Minibinder substitutions against a Y3-like domain protein

The target is the glycan binding protein Y3-like domain-containing protein from leotiomyceta.

Target sequence: MKTTTILATLAVVLGASIDGVTATCFRSGDIFQDKGNARWHVERACKGYDNQQGFFQGTFAAGESKYTCVQGSTTQKYDITVRNENTNAAIDLNDDDCVLRLHNEINGCDHGGDSTVSGWRFIVDPNNGIC

Starting binder sequence: QDEAERRRLARELRAVLRRRAGRAQIFFFEVERGGRRVTNMMTQRSLLELLSEDNLAFFNERYSVDVFREMLRQARRALRAQ

Modelled complex:
Amino acid sequence: MKTTTILATLAVVLGASIDGVTATCFRSGDIFQDKGNARWHVERACKGYDNQQGFFQGTFAAGESKYTCVQGSTTQKYDITVRNENTNAAIDLNDDDCVLRLHNEINGCDHGGDSTVSGWRFIVDPNNGIC
Amino acid sequence: QDEAERRRLARELRAVLRRRAGRAQIFFFEVERGGRRVTNMMTQRSLLELLSEDNLAFFNERYSVDVFREMLRQARRALRAQ
Repeated sequence: MKTTTILATLAVVLGASIDGVTATCFRSGDIFQDKGNARWHVERACKGYDNQQGFFQGTFAAGESKYTCVQGSTTQKYDITVRNENTNAAIDLNDDDCVLRLHNEINGCDHGGDSTVSGWRFIVDPNNGIC
Repeated sequence: QDEAERRRLARELRAVLRRRAGRAQIFFFEVERGGRRVTNMMTQRSLLELLSEDNLAFFNERYSVDVFREMLRQARRALRAQ
């Protein structure tokens, strides 16, 4: 696991309000081999594919965390997590918001990221190996 | 014993997947990792590449015989639906 193996902290580039769209990037670990592929998989996980519901579509129970492992290549996987940070209410995750927020952890972060935004936690973490 | 069975299942799975159209088709399958059920997502292309002889040792160490059987069941079902 990246954070355990590399001893990288969840180092936070949570900027001030003037930097407010910056993802909180991991500072070490695997670098995305192909950000386009990672974004492509995020879109399917958030919006579905071939009339199948995407892994992150729909309602998250109070405090629920959903995790999936995506095989990006033969040597790199993406550990993707979304959590409803509201421990008191079930909340539906909008598909477009899911895509936007997970894409930010890719586009803004060469090593992946872990950000909390508007009561939701979004993590995309590229790691060596196979799911 | 289990390694030989995994190799046999892997060869059969490759054969079934090669008969299916579309490399971008996504397979969803559940596995147990660290005491939790986890959904893995793989394209047909990624799965075929992982099942190649060059990568099979790593793939076999990661997945049990039962996971290979489930993958094969899903692939056969998908082939019949084409």

All structures and binding changes described here are computed predictions, not laboratory measurements.

1. What do the binder substitutions E49L, F58W and Y63V do together? E49 rests against target T74 and F58 against target I130, while Y63 touches target C131 and hydrogen-bonds to its backbone. Prediction: They are expected to hurt binding, so the starting sequence remains the working design. The candidate has no reliable placement on the target. Valine lacks tyrosine's hydroxyl, which may matter, but the three effects cannot be separated.

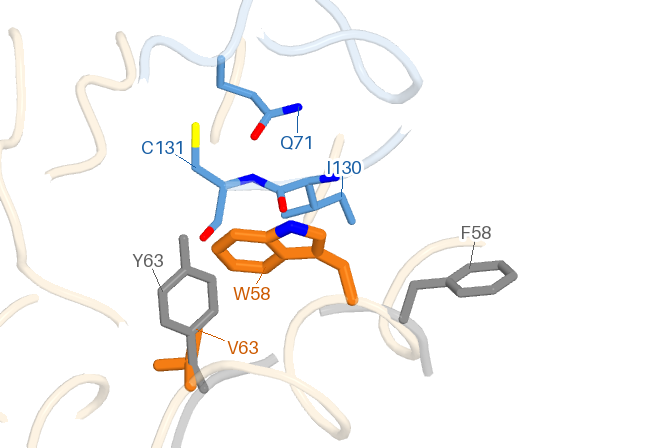
F58W and Y63V are laid onto the earlier pose near target Q71, I130 and C131, with old side chains gray, new ones orange and target residues blue. The close-ups each come from a single predicted structure, whose polar contacts are dashed; some don't hold up in repeat predictions, and the text doesn't count them.

2. What if Y63E alone replaces the binder's loop tyrosine beside target C131? Prediction: This is expected to hurt, and no dependable bound structure emerges. Glutamate has no ring and normally cannot donate a side-chain hydrogen bond, so it probably replaces neither of tyrosine's contributions.

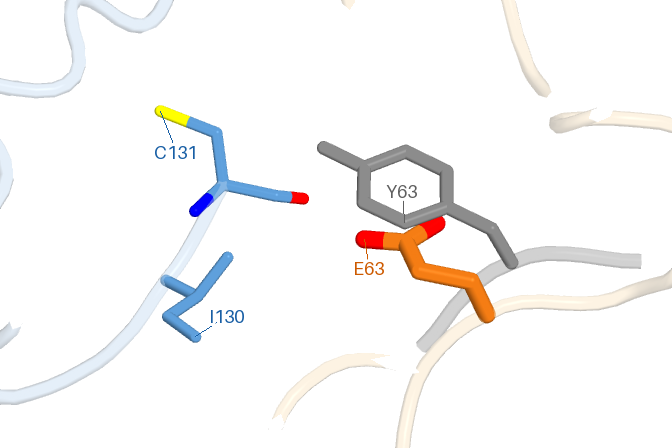
Y63E is shown with target I130 and C131.

3. How does the binder fare with T39P, M41T and N55P? In its second strand, T39 touches target F55 and M41 touches target A45 and V70, while their backbones hydrogen-bond to target T68, C69 and Q71. Binder loop residue N55 grazes target T74. Prediction: The combination is expected to hurt. Its pose is uncertain, but proline lacks a backbone NH and could disturb strand pairing at position 39. The other substitutions may contribute too.

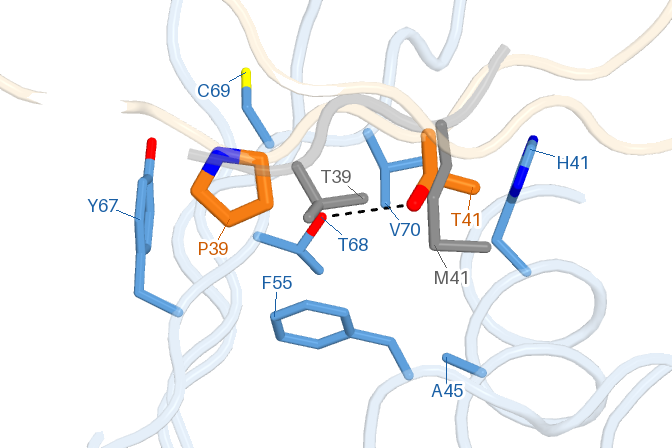
M41T and T39P appear near target A45, F55, T68, C69 and V70.

4. What follows from R33S in the binder's first strand, where arginine hydrogen-bonds to the backbone of target C131? Prediction: Serine is expected to hurt. The candidate cannot be placed reliably, and a likely reason is that serine is too short to reach that backbone.

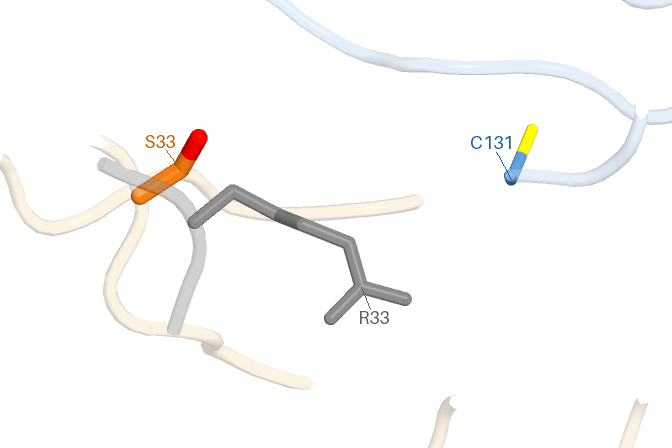
R33S is shown beside target C131.

5. What about V38L, N40S and R62K? Binder strand residues V38 and N40 meet target Y67 and C131, respectively. In the third helix, R62 lies against target I130 and hydrogen-bonds to its backbone. Prediction: Together they are expected to hurt, leaving the bound arrangement unclear. Each keeps its broad chemical class, so shape and reach may matter at one or more of these sites.

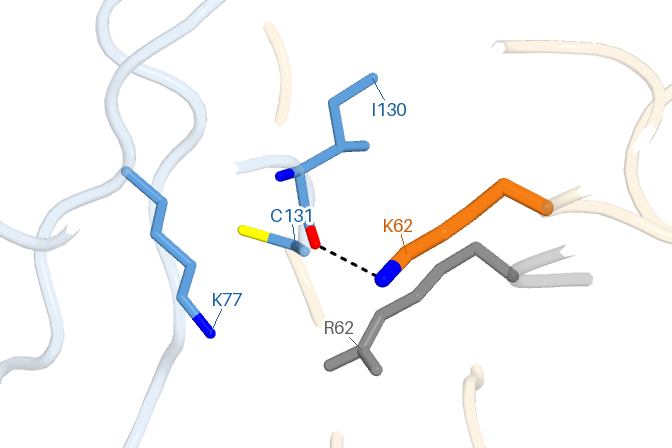
R62K appears with target K77, I130 and C131.

6. What does F58R do in the binder's third helix, where phenylalanine contacts target I130? Prediction: It is expected to help, and this candidate becomes the working design. Arginine still touches target I130 and adds a hydrogen bond to the backbone of target T74. Its long carbon chain plausibly preserves the packing while its polar tip supplies a bond that phenylalanine cannot.

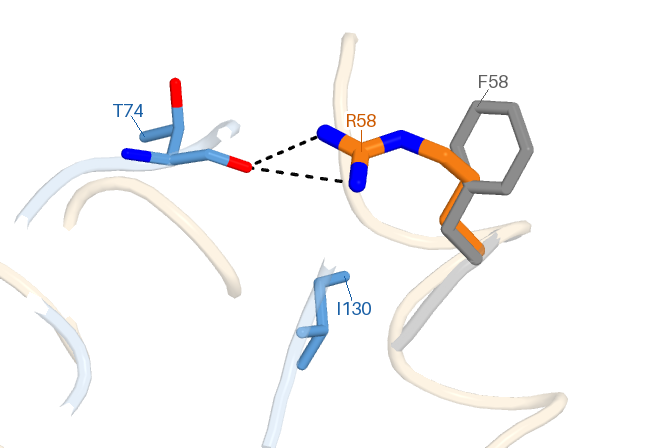
F58R is shown with target T74 and I130.

7. How does R33V compare with the binder arginine that bonds to the backbone of target C131? Prediction: Valine is expected to hurt greatly, and no trustworthy pose results. Although valine suits strands, its side chain cannot hydrogen-bond. As with serine, the loss of a long donor is the likely problem.

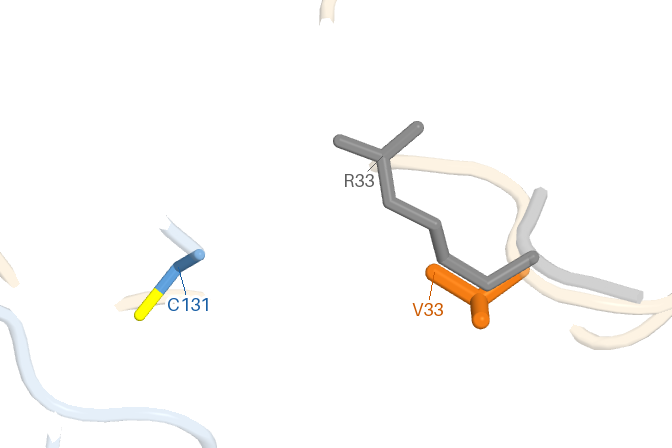
R33V appears beside target C131.

8. What happens when T43S removes a methyl group from the binder's second strand, next to target W40? Prediction: This is expected to help greatly, and S43 joins the working design. Serine keeps the W40 contact. Binder F28 now meets target F55, binder M41 trades target T68 for H41, and binder S46 bonds to the backbone of target Q71. The smaller side chain may let the surrounding surfaces settle together.

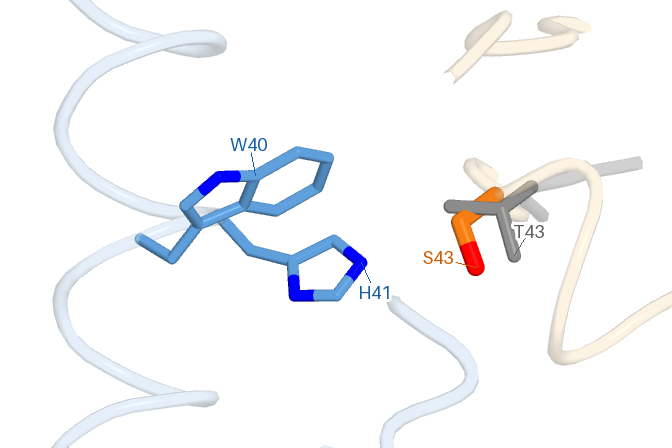
T43S is shown with target W40 and H41.

9. What is the effect of M42G, N55L and R58L? Binder M42 touches target Q71, binder N55 touches target T74, and binder R58 links target T74 and I130. Prediction: The set is expected to hurt badly, with no clear docking position. Glycine removes packing and can loosen a strand, while leucine cannot make arginine's hydrogen bond. Any of the three could be responsible.

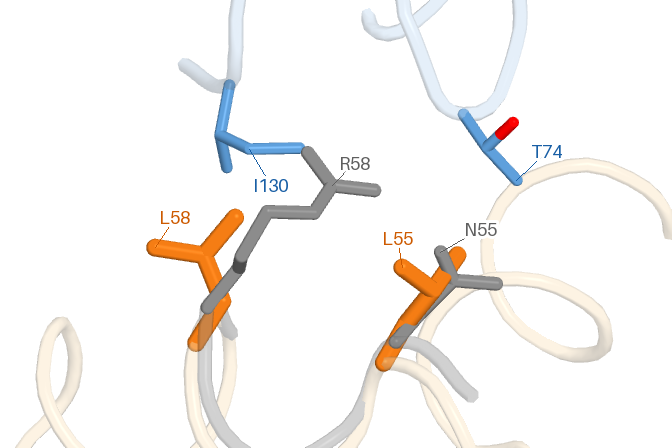
R58L and N55L appear near target T74 and I130.

10. What if I26D, F28H and M41S make the binder's strands more polar? I26 contacts target W40, R44 and Y49, and F28 contacts target Y49 and F55. M41 meets target H41, A45 and V70 while pairing with the target strand. Prediction: These substitutions are expected to hurt severely. The binder adopts another pose, in which D26 grazes target G29, H28 has no lasting partner and S41 bonds to target K77 and N128. Losing so much nonpolar surface probably undermines the original fit.

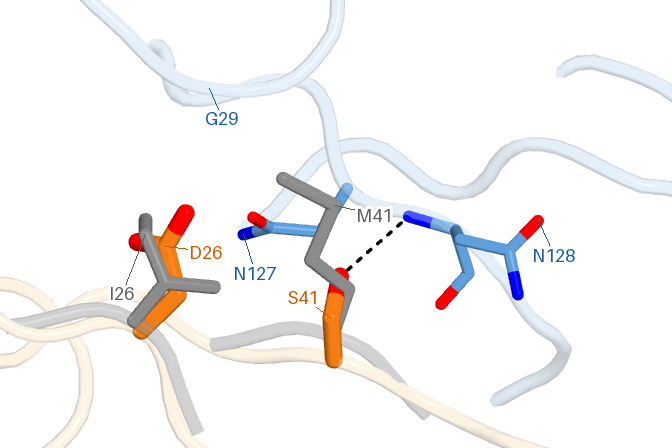
M41S and I26D are shown near target G29, N127 and N128, with the old binder laid onto the new pose.

11. How do R33F and N55Q fare? Binder R33 bonds to the backbone of target C131, and binder N55 rests on target T74. Prediction: The pair is expected to hurt greatly, and its placement is unresolved. N55Q may contribute, but the result fits the serine and valine candidates in suggesting that position 33 needs arginine's hydrogen bond.

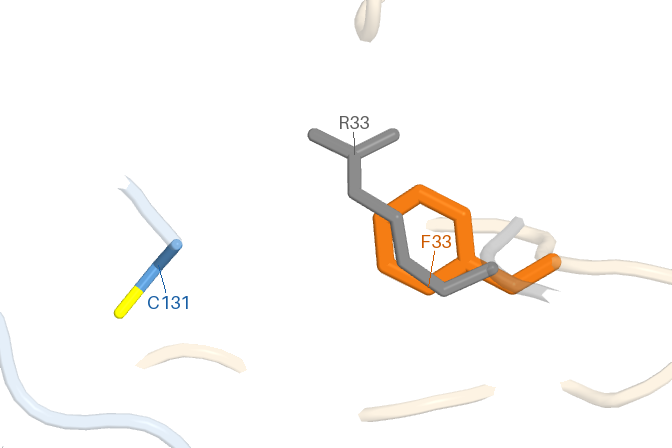
R33F is shown beside target C131.

12. What do F28R and S46T bring? Binder F28 lies against target Y49 and F55, while S46, in the second helix, touches target Q71 and bonds to its backbone. Prediction: They are expected to help, and both enter the working design. R28 exchanges aromatic packing for a hydrogen bond to the backbone of target Q53. T46 gives up serine's bond but touches target Q71 and S73. Binder M41 also shifts from target H41 and A45 to F55 and T68. The gain could come from either substitution or from this repacking.

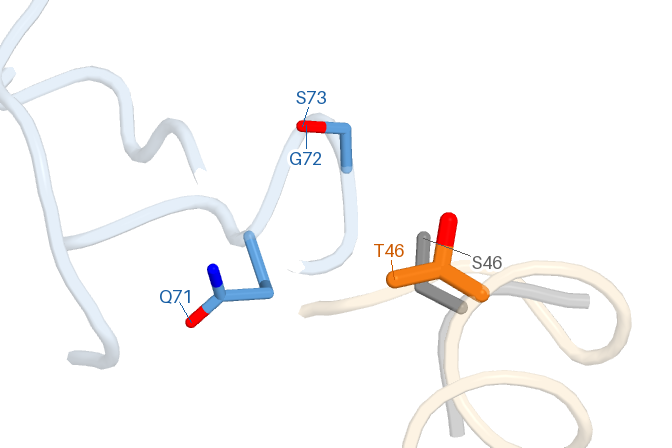
S46T appears with target Q71, G72 and S73.

13. What comes of R20L, A24P and N40V? Binder loop residue R20 has no stable target contact, and A24 only brushes target W40 and D50. Binder N40 by now just skims target T68, C69 and C131. Prediction: The trio is expected to help and is carried into the working design. V40 sits against target C131, L20 stays out of contact and P24 brushes target D50. Binder Q25 gains packing and a hydrogen bond with D50, and binder I26 reaches target H41. Valine may suit the strand and proline may stiffen the loop, though neither is tested alone.

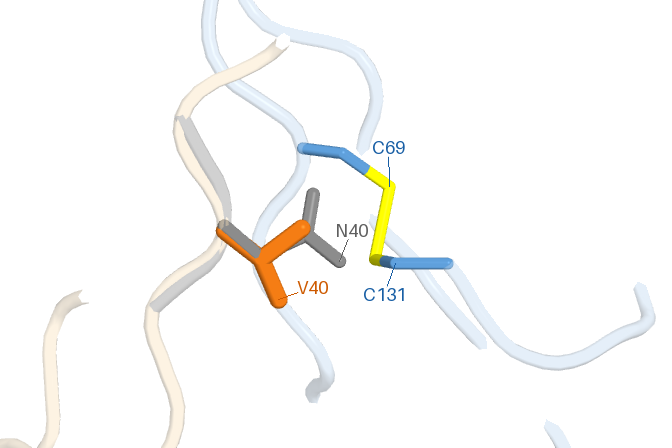
N40V is shown with target C69 and C131.

14. What does Q25R do in that binder loop? Glutamine touches target W40 and D50 and hydrogen-bonds to target R44 and D50. Prediction: It is expected to make little difference, and the working design keeps Q25. Arginine only grazes target D50, while binder P24 gains contact with target W40. The contacts do not readily explain why losing those bonds costs so little.

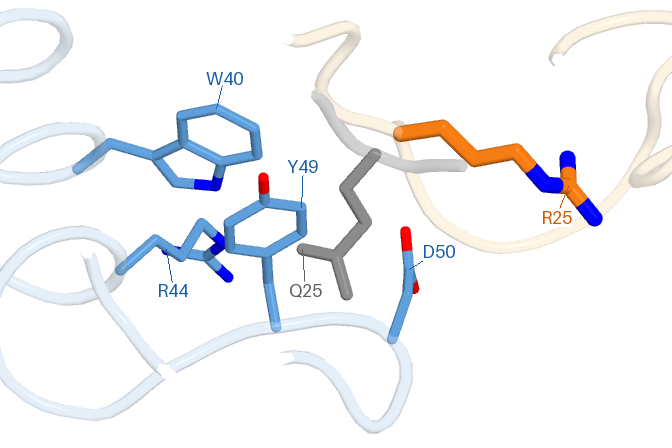
Q25R appears with target W40, R44, Y49 and D50.

15. How does the binder respond to I26W, F59W and Y63G? I26 contacts target W40, H41, R44 and Y49, F59 lightly touches target I130, and Y63 covers target I130 and C131. Prediction: This combination is expected to hurt greatly. W26 keeps most of the packing and hydrogen-bonds to target H41, and W59 remains marginal. G63 loses steady contact, and binder Q25 loses interactions with target W40, R44 and D50. Removing tyrosine is a plausible cause, given Y63E, though the bulky W26 may also displace its neighbor.

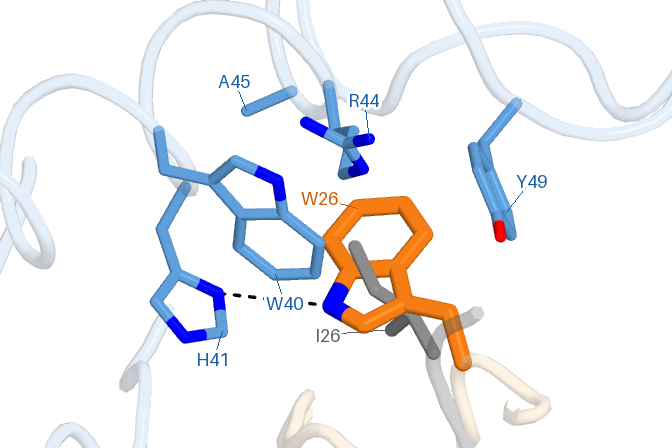
I26W is shown with target W40, H41, R44, A45 and Y49.

16. What about I26F, E49T and L50N? Binder I26 sits against target W40, H41, R44 and Y49. In the second helix, E49 skims target T74 and L50 contacts target Q71, T74 and I130. Prediction: Together they are expected to hurt, so the working design stands. F26 keeps isoleucine's partners and T49 meets target T74, but N50 retains only T74. Binder Q25 loses the same interactions as with W26. Reduced packing at position 50 or crowding by a ring at 26 could account for the result.

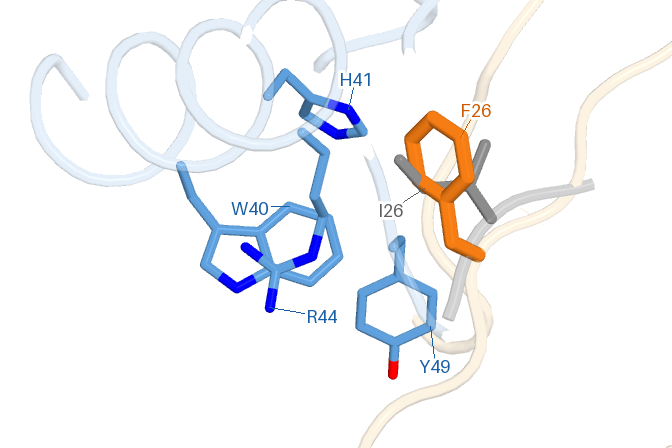
I26F appears with target W40, H41, R44 and Y49.

The best design overall is candidate 13, which carries R20L, A24P, F28R, N40V, T43S, S46T and F58R. It has a confidently modelled interface and is predicted to bind far better than the start.

Final binder sequence: QDEAERRRLARELRAVLRRLAGRPQIFRFEVERGGRRVTVMMSQRTLLELLSEDNLARFNERYSVDVFREMLRQARRALRAQ

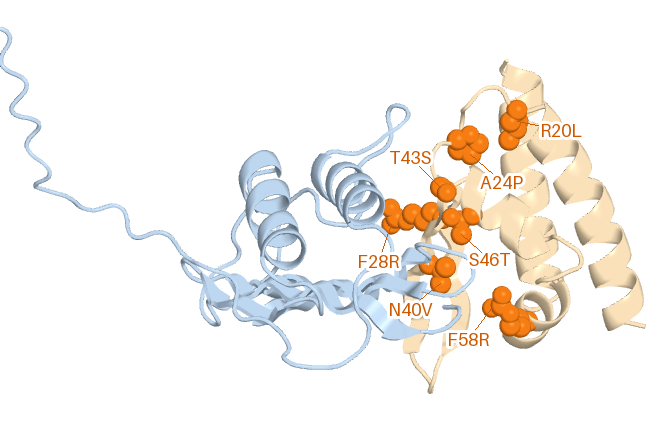
The whole final complex shows the target in pale blue and the binder in pale orange, with side chains that differ from the start as orange spheres.

The predictions favor a binder whose second strand pairs, through the backbones of T39 and M41, with target C69 and Q71. Nonpolar side chains at binder positions 38, 40, 41 and 42 pack around this pairing, and serine is preferred to threonine at 43, beside target W40. Binder I26 supplies compact nonpolar packing against target W40, H41, R44 and Y49.

Around target I130 and C131, the predictions favor long hydrogen-bond donors that reach exposed backbone, together with side chains that pack. Single substitutions support binder R33, R58 and Y63. The cases for binder I26, L50 and R62, and for P24, R28, V40 and T46, rest on combined changes, while position 25 accepts either glutamine or arginine.

The predictions argue against replacing binder R33 or Y63. With less certainty about individual causes, they also disfavor proline or glycine in the pairing strand, small polar residues at binder positions 26, 41 and 50, and large rings at 26.